The target was a type VI secretion protein from Enterobacterales: MKISKYELPIIFDPSNLEKEIESWVKDSNLSELIAWLAAVLMPSELTESAILLRDIQIYLESPSSNLRWNIFKKSEEVGFSTTSGLLGLALFLLKGSMSPDEYEPVYPPDGVVEQIIGCILMLLIVSKSQAPSNEAEKLYIAWCNYKLQ

The starting binder was a nanobody, numbered sequentially along its chain: QVQLVESGGGLVQPGGSLRLSCAASGFTFSDHMMNWVRQPPGKGLEWVSGISAFGVLIVYADSVEGRFTIIRDNDKKMVYLQMTSLKTEDTAVYYCAKDNFDDDSDEPYTLSHEGQGTQVTVSS

Computed backbone of the complex, before any changes:
């Protein structure tokens, strides 16, 4: 079953796009968003970024602390100006402490992971089209259909 | 061989400042997260701060957030801990530590400290 734009809970307005992206992320399961974004990004990535995205997918199926930290190291190497690097950072911060294992946990401030995911979505939207609201709507429909499977 | 040599400790009054230094050798410094841990008198080790290999992620324990600043210089293979607004509970031996990351293992992410540390004493 496909969701049409007339059934969408969020309507993308060109003058308010960032707030609408924020609402989308806020209303979503973040692990599922990360899994979906890894699949969305994979076809356009090569070499190190593709390896990072595959590691993210593996982690979500079989979590381990060592893989989580390796994902962070690869993300920083790929760079946090890229969608793949930002996605790895989002996963790292979502799934555990920023302190080393065996020490008191330290977590990011509330909303940081959501902001990173929102940044990834905005980069995807503006890089692909001169009509960002239309691209945002297409991406959101794709996300809603992914969730139904 | 991995070597981490801490310096810069001393005796200081509450509210004072100190800057700790760590000179690193024997490993590819720029590939590793660097950390400060401390051991207060009669207590176990507690983690103070960490800085990622490229310096983009910087994290502090809640007890030192806003008072301490971690800095790394990959060219000089140095890590620093700038401490301000020091409190008596900051009294400890401070150690520089690198990660022991092993991507072939499911073992927890751990740290090591190789030097003798540097003593910080905050007392009026």
């Amino acid at each position: 079953m496909k969701i049409s734009k007339y059934e969408l809970p969020i309507i993308f307005d060109p003058s308010n796009l960032e707030k609408e992206i924020e609402s989308w992320v806020k209303d979503s399961n973040l692990s599922e968003l990360i899994a979906w974004l890894a699949a969305v990004l994979m076809p356009s990535e090569l070499t190190e970024s593709a390896i990072l995205l595959r590691d993210i997918q593996i982690y979500l199926e079989s979590p381990s602390s060592n893989l989580r930290w390796n994902i962070f190291k690869k993300s920083e190497e790929v760079g946090f100006s890229t969608t793949s690097g930002l996605l790895g950072l989002a996963l790292f911060l979502l799934k555990g402490s920023m302190s080393p294992d065996e020490y008191e946990p330290v977590y990011p401030p509330d909303g940081v992971v959501e902001q990173i995911i929102g940044c990834i979505l905005m980069l995807l939207i503006v890089s692909k089209s001169q009509a960002p609201s239309n691209e945002a709507e297409k991406l959101y429909i794709a996300w809603c259909n992914y969730k139904l499977q | 061989q991995v070597q981490l040599v801490e310096s810069g400790g001393g005796l200081v009054q509450p509210g004072g400042s100190l800057r700790l230094s760590c000179a690193a050798s024997g490993f590819t410094f720029s590939d590793h997260m660097m950390n400060w841990v401390r051991q207060p008198p009669g207590k176990g080790l507690e983690w103070v701060s960490g800085i990622s290999a490229f310096g983009v992620l910087i994290v502090y324990a809640d007890s030192v957030e806003g008072r301490f600043t971690i800095i790394r210089d990959n060219d000089k293979k140095m890590v620093y801990l700038q401490m301000t607004s020091l409190k008596t509970e900051d009294t400890a031996v401070y150690y520089c530590a690198k990660d022991n990351f092993d991507d072939d293992s499911d073992e927890p992410y751990t740290l090591s400290h190789e030097g003798q540390g540097t003593q910080v004493t905050v007392s009026s």

All structures and effects on binding were computed, and none has been tested experimentally.

## Candidate 1: position 109

Versus the parent, initially the starting nanobody, Tyr109His was predicted to bind worse. Histidine kept the backbone hydrogen bonds to target Asp101 and still lay against target Trp69, but lost tyrosine's contact with target Pro100. The smaller ring probably covered less of this nonpolar surface, and the swap was dropped.

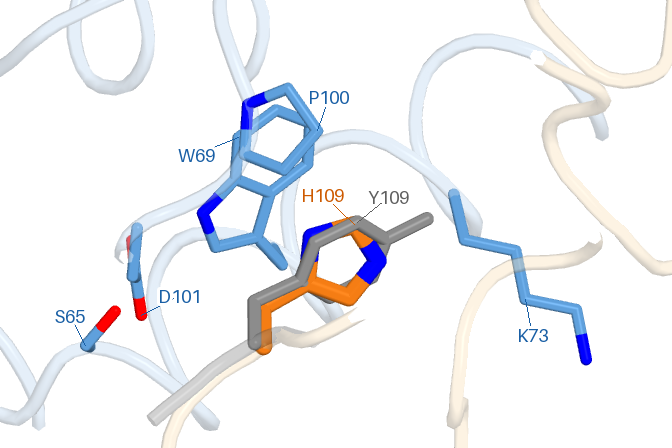
Tyr109His near target Trp69, Pro100 and Asp101, with the old side chain gray, the new one orange and target residues blue. Throughout, dashed lines are the polar contacts of just the one model drawn; the text goes by what most predictions agree on, which may be fewer bonds.

## Candidate 2: positions 57 and 103

With Leu57Phe and Asp103Pro, predicted affinity fell far below the parent's. Leucine had rested on target Phe72, whereas phenylalanine also reached target Leu89, Leu93 and Met98. Proline gave up aspartate's glancing contacts with target Asn66 and Asn70. Elsewhere, binder Met33 left target Trp69, binder Val59 left target Val106, and binder Val56 lost its backbone hydrogen bond to target Glu76. Neither swap was kept.

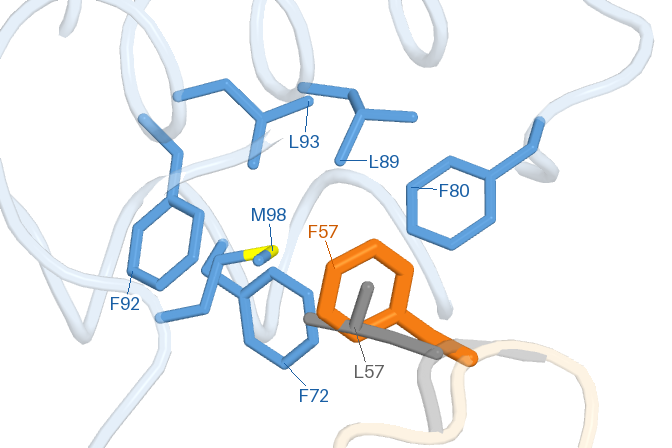
Leu57Phe among target Phe72, Leu89, Leu93 and Met98.

## Candidate 3: position 57

When Leu57Phe was modeled alone, the complex was strongly destabilized, so leucine stayed. The ring retained target Phe72 and added Phe92, Leu93 and Met98, an apparently good hydrophobic match. These contacts did not explain the loss, although the larger, stiffer side chain may have been hard to accommodate.

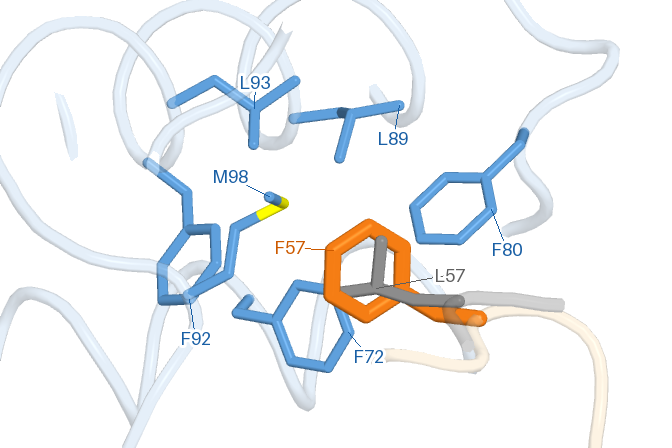
Leu57Phe beside target Phe72, Phe92, Leu93 and Met98.

## Candidate 4: positions 57 and 103

Against the parent, Leu57Ala with Asp103Glu was predicted to bind far worse and was discarded. The binder could not be placed reliably, leaving no new contacts to read. Alanine would probably cover less of target Phe72 than leucine had, but its effect could not be separated from the glutamate's.

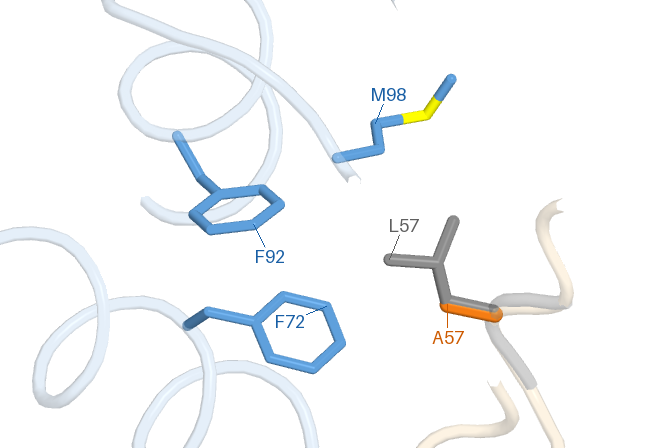
Leu57Ala laid onto the parent's pose, near target Phe72, Phe92 and Met98.

## Candidate 5: position 31

For Asp31Gln, computed affinity was greatly diminished, and the parent stood. Aspartate had made a backbone hydrogen bond to target Lys73, while the variant gave no trustworthy binding geometry. Glutamine has the same backbone groups, so that contact offered no clear explanation.

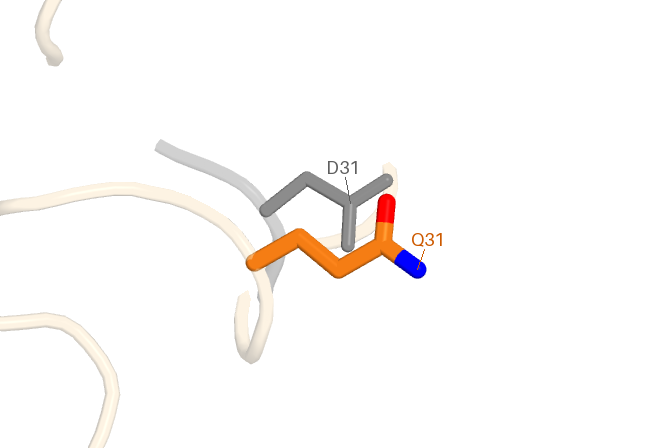
Asp31Gln, with no target residue close enough to be drawn.

## Candidate 6: positions 102 and 109

When Asp102Gly and Tyr109Pro were modeled, the stability of the complex was essentially unaffected. Proline, which lacks a backbone NH, lost tyrosine's hydrogen bonds to target Asp101 and its contacts with target Trp69 and Pro100, settling instead against target Ser65 and Asn66. Glycine grazed target Asn70, where aspartate had made no consistent contact.

Binder Phe101 exchanged its contact with target Asn70 for a backbone hydrogen bond to target Lys73, and binder Trp47 slipped off target Val106. Gains and losses apparently balanced, and the parent was retained.

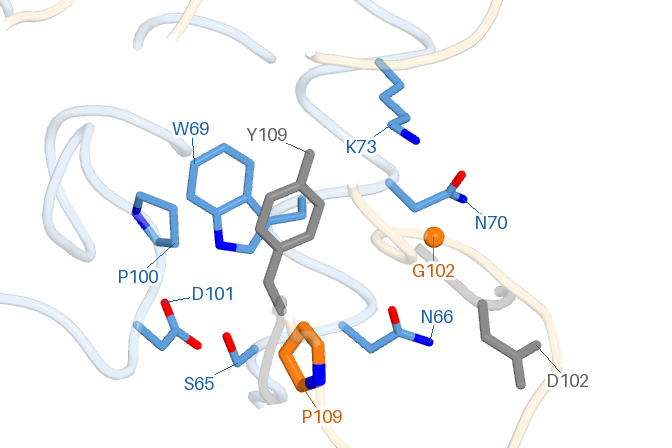
Tyr109Pro and Asp102Gly with target Ser65, Asn66, Trp69, Asn70, Pro100 and Asp101.

## Candidate 7: positions 32 and 56

Relative to the parent, His32Trp with Val56Arg was expected to bind much worse, and no dependable pose emerged. Histidine had only brushed target Lys73, while valine had lain against target Phe80 and hydrogen-bonded through its backbone to target Glu76. Arginine might have paired with that glutamate, but either bulky replacement could have disturbed the fit. Both were dropped.

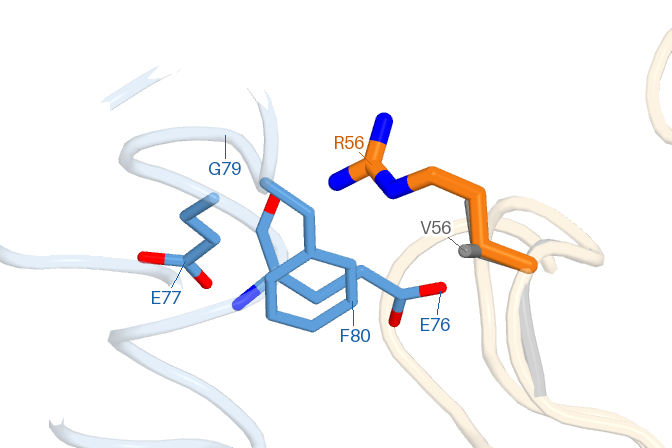
Val56Arg laid onto the parent's pose, near target Glu76, Glu77 and Phe80.

## Candidate 8: positions 56 and 105

Predicted affinity dropped steeply with Val56Trp and Ser105Glu, and neither was kept. The binder's placement was again uncertain. Tryptophan may have been too large for valine's place beside target Glu76 and Phe80, or glutamate may have upset the backbone hydrogen bond that serine had made to target Asn66.

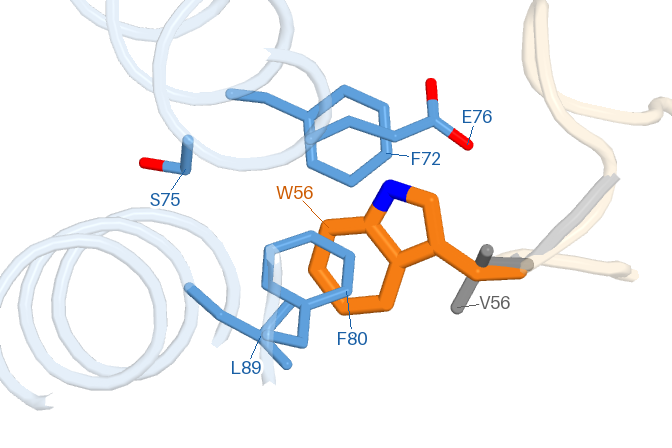
Val56Trp laid onto the parent's pose, near target Phe72, Glu76 and Phe80.

## Candidate 9: positions 32 and 59

Modeling His32Glu with Val59Leu gave a much less stable complex, leaving the parent in place. Glutamate, like histidine, only skimmed target Lys73, forming no salt bridge despite the opposite charges. Valine had spanned target Met98 and Val106, but leucine held only Met98. The compact, beta-branched valine may have fitted better, though the pair did not isolate that effect.

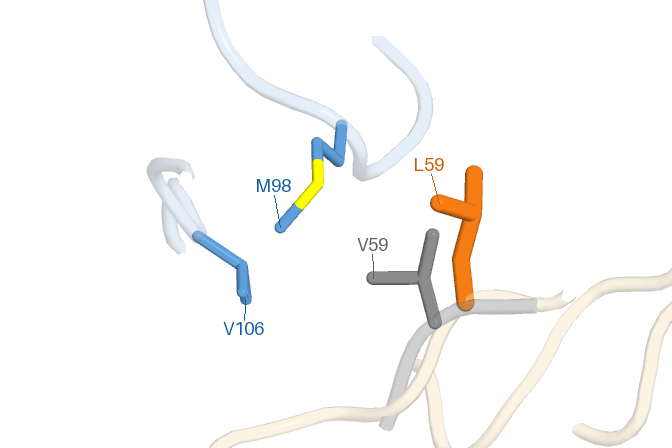
Val59Leu beside target Met98 and Val106.

## Candidate 10: positions 33, 54 and 109

Versus the parent, the combination of Met33Trp, Phe54Leu and Tyr109His was predicted to bind better, and it became the new parent. Methionine had contacted only target Trp69, whereas the broad indole bridged target Trp69 and Phe72, about one helical turn apart. Leucine kept phenylalanine's contact and backbone hydrogen bond with target Glu76 but let go of target Glu77. Histidine again held target Trp69 and Asp101 without Pro100.

Binder Gly55 added a backbone hydrogen bond to target Glu76, while binder Asp31 now sat near the similarly charged target Glu77. Since Tyr109His alone had been unfavorable, the gain probably involved one or both of the other swaps.

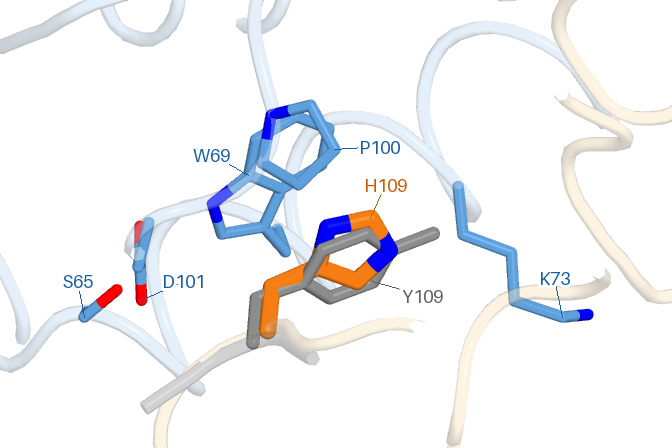
Tyr109His with target Trp69, Lys73, Pro100 and Asp101.

## Candidate 11: positions 31 and 107

With Asp31Trp and Glu107Gly, predicted affinity improved over the parent, and both were carried forward. Tryptophan made only slight contact with target Lys73, but it removed the negative charge beside target Glu77. Glutamate had brushed target Asn66, and glycine brushed both that residue and target Ser65. Binder His109 also gained contact with target Pro100. Relief of repulsion and a more flexible binder loop were both plausible causes.

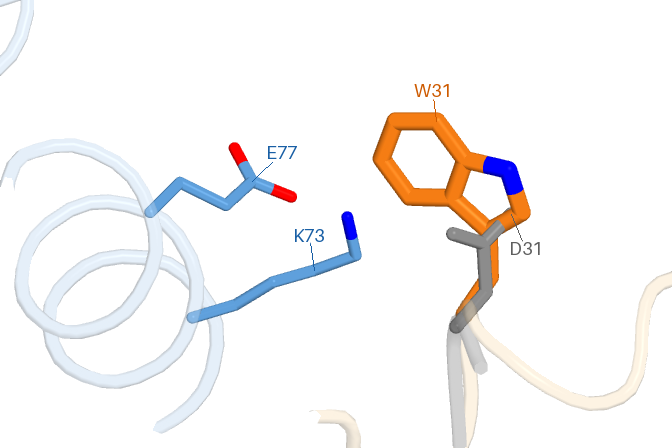
Asp31Trp near target Lys73 and Glu77.

## Candidate 12: positions 33, 106 and 111

When Trp33Leu, Asp106Pro and Leu111Glu were modeled, the complex was severely destabilized, and the set was rejected. Leucine at 33 lost target Phe72 and scarcely reached target Trp69. Glutamate at 111 abandoned target Pro100 and Tyr103, whose rings would be poor partners for a charge. At 106, faint contacts shifted from target Ser64 and Asn66 to Asn70.

Binder Ser105 also lost its backbone hydrogen bond to target Asn66, and binder Pro108 and His109 came off target Asp101 and Trp69, respectively. This suggested disruption along the loop, with no single swap identifiable as the cause.

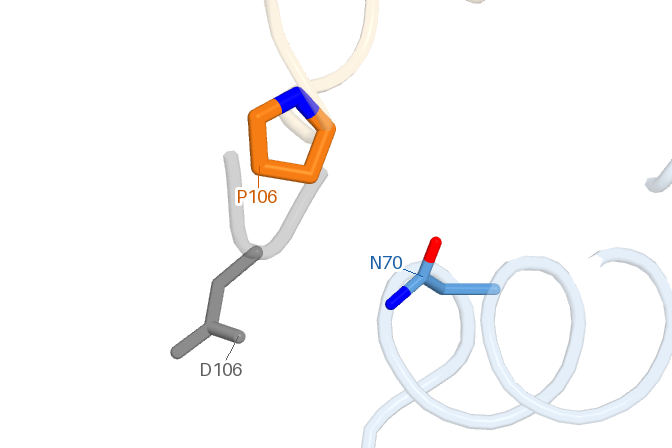
Asp106Pro near target Asn70, with the parent laid onto the new pose.

## Candidate 13: position 57

Against the updated parent, Leu57Phe was predicted to bind worse and was set aside. Phenylalanine added target Leu89 and Met98 to leucine's contact with target Phe72. As before, reaching more of the hydrophobic patch did not help, which suggested a constraint on shape that the contacts did not reveal.

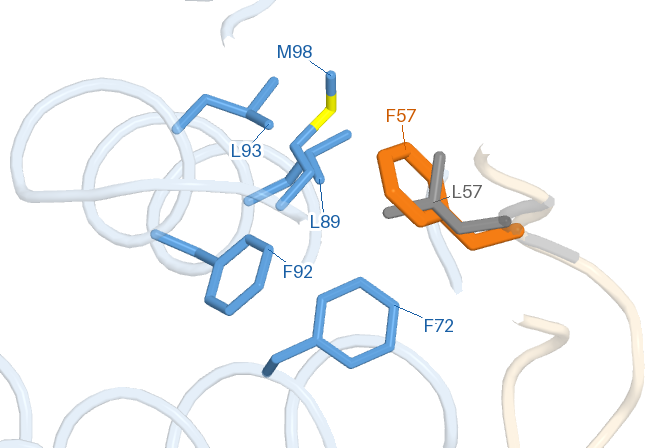
Leu57Phe with target Phe72, Leu89 and Met98.

## Candidate 14: positions 52, 104 and 111

For Ser52Arg, Asp104Tyr and Leu111Lys, computed affinity was far below the parent's, with no reliable arrangement of the complex. Serine had fitted against target Phe72 while hydrogen-bonding to target Glu76, a site probably too tight for arginine. Lysine put a charge where leucine had covered target Pro100 and Tyr103, and aspartate had only grazed target Asn66. Any of the swaps could have contributed, and none was kept.

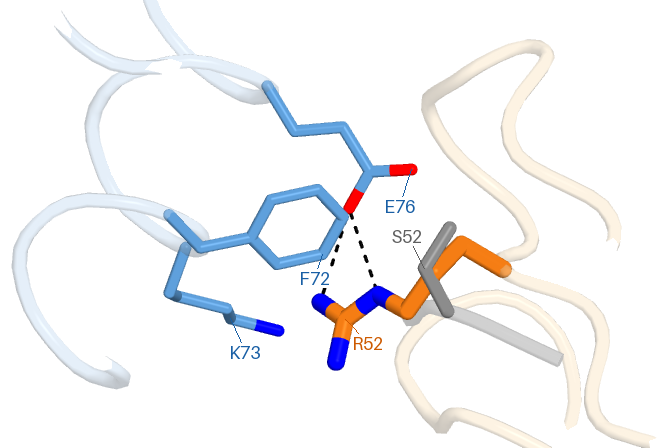
Ser52Arg near target Phe72, Lys73 and Glu76.

## Candidate 15: positions 59 and 104

Modeling Val59Leu with Asp104Arg greatly destabilized the complex, so the parent stayed. The pose was too uncertain to show what replaced valine's contacts with target Met98 and Val106, or aspartate's light touch on target Asn66. Leucine at 59 had now appeared in two unfavorable pairs, which made it suspect without proving it responsible.

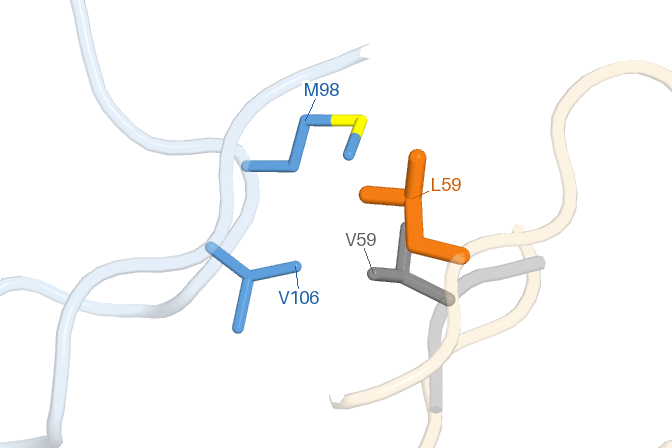
Val59Leu near target Met98 and Val106.

## Candidate 16: position 56

Versus the parent, Val56Ser was predicted to bind better and was adopted. Serine preserved valine's contacts with target Glu76 and Phe80, including the backbone hydrogen bond to the glutamate, and its hydroxyl added another bond to that residue. Binder Thr110 also regained contact with target Glu102. The swap was made alone, and the extra hydrogen bond was the likeliest reason for the gain.

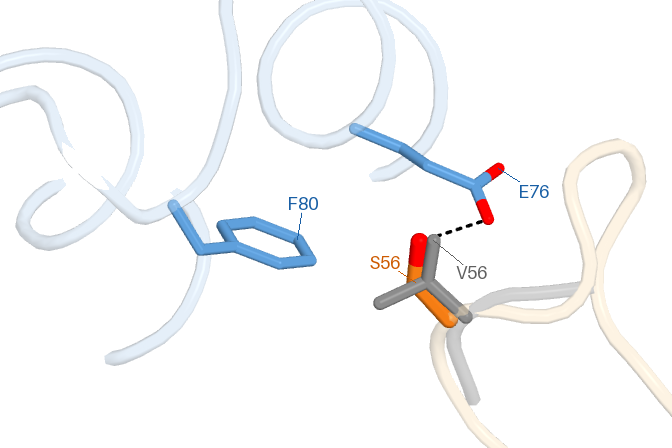
Val56Ser beside target Glu76 and Phe80.

## The resulting nanobody

Candidate 16 was the best overall and was predicted to bind far better than the start. It carried Asp31Trp, Met33Trp, Phe54Leu, Val56Ser, Glu107Gly and Tyr109His.

Its sequence was: QVQLVESGGGLVQPGGSLRLSCAASGFTFSWHWMNWVRQPPGKGLEWVSGISALGSLIVYADSVEGRFTIIRDNDKKMVYLQMTSLKTEDTAVYYCAKDNFDDDSDGPHTLSHEGQGTQVTVSS

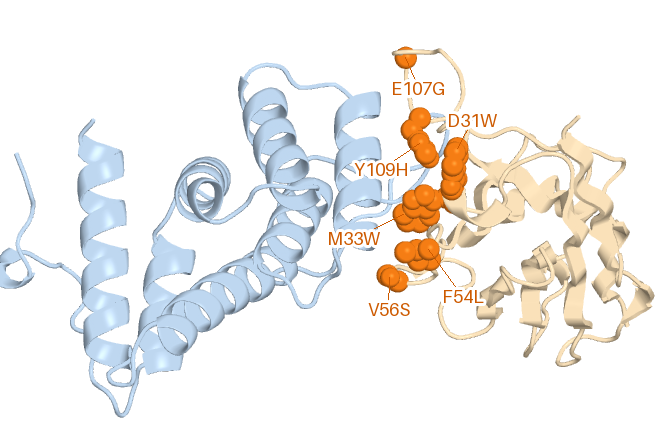
The whole final complex, with the target pale blue, the binder pale orange and side chains that differ from the start as orange spheres.

## What the predictions favored

On the target's helix, the predictions favored covering the aromatic residues and surrounding Glu76 with hydrogen-bond donors. Binder Trp33 spanned target Trp69 and Phe72, although its contribution was never isolated, and binder Leu57 was consistently preferred to phenylalanine. Target Glu76 was held by the small hydroxyl side chains of binder Ser52 and Ser56 and by the backbone of binder residues 54 to 56. Binder Phe101 lay against target Asn70 and Lys73.

Along the target's loop from Met98 to Val106, the favored design kept nonpolar side chains at binder Trp47, Val59, Pro108 and Leu111. Binder His109 supplied a ring against target Trp69 and Pro100 and backbone bonds to target Asp101, though proline was tolerated there in one pair.

The clearest swaps to avoid were Leu57Phe and, in the starting nanobody, Asp31Gln. Combined swaps argued more tentatively against bulk at binder positions 52 and 56, alanine at 57, leucine at 33 or 59, a charge at 111, and an acidic side chain close to target Glu77.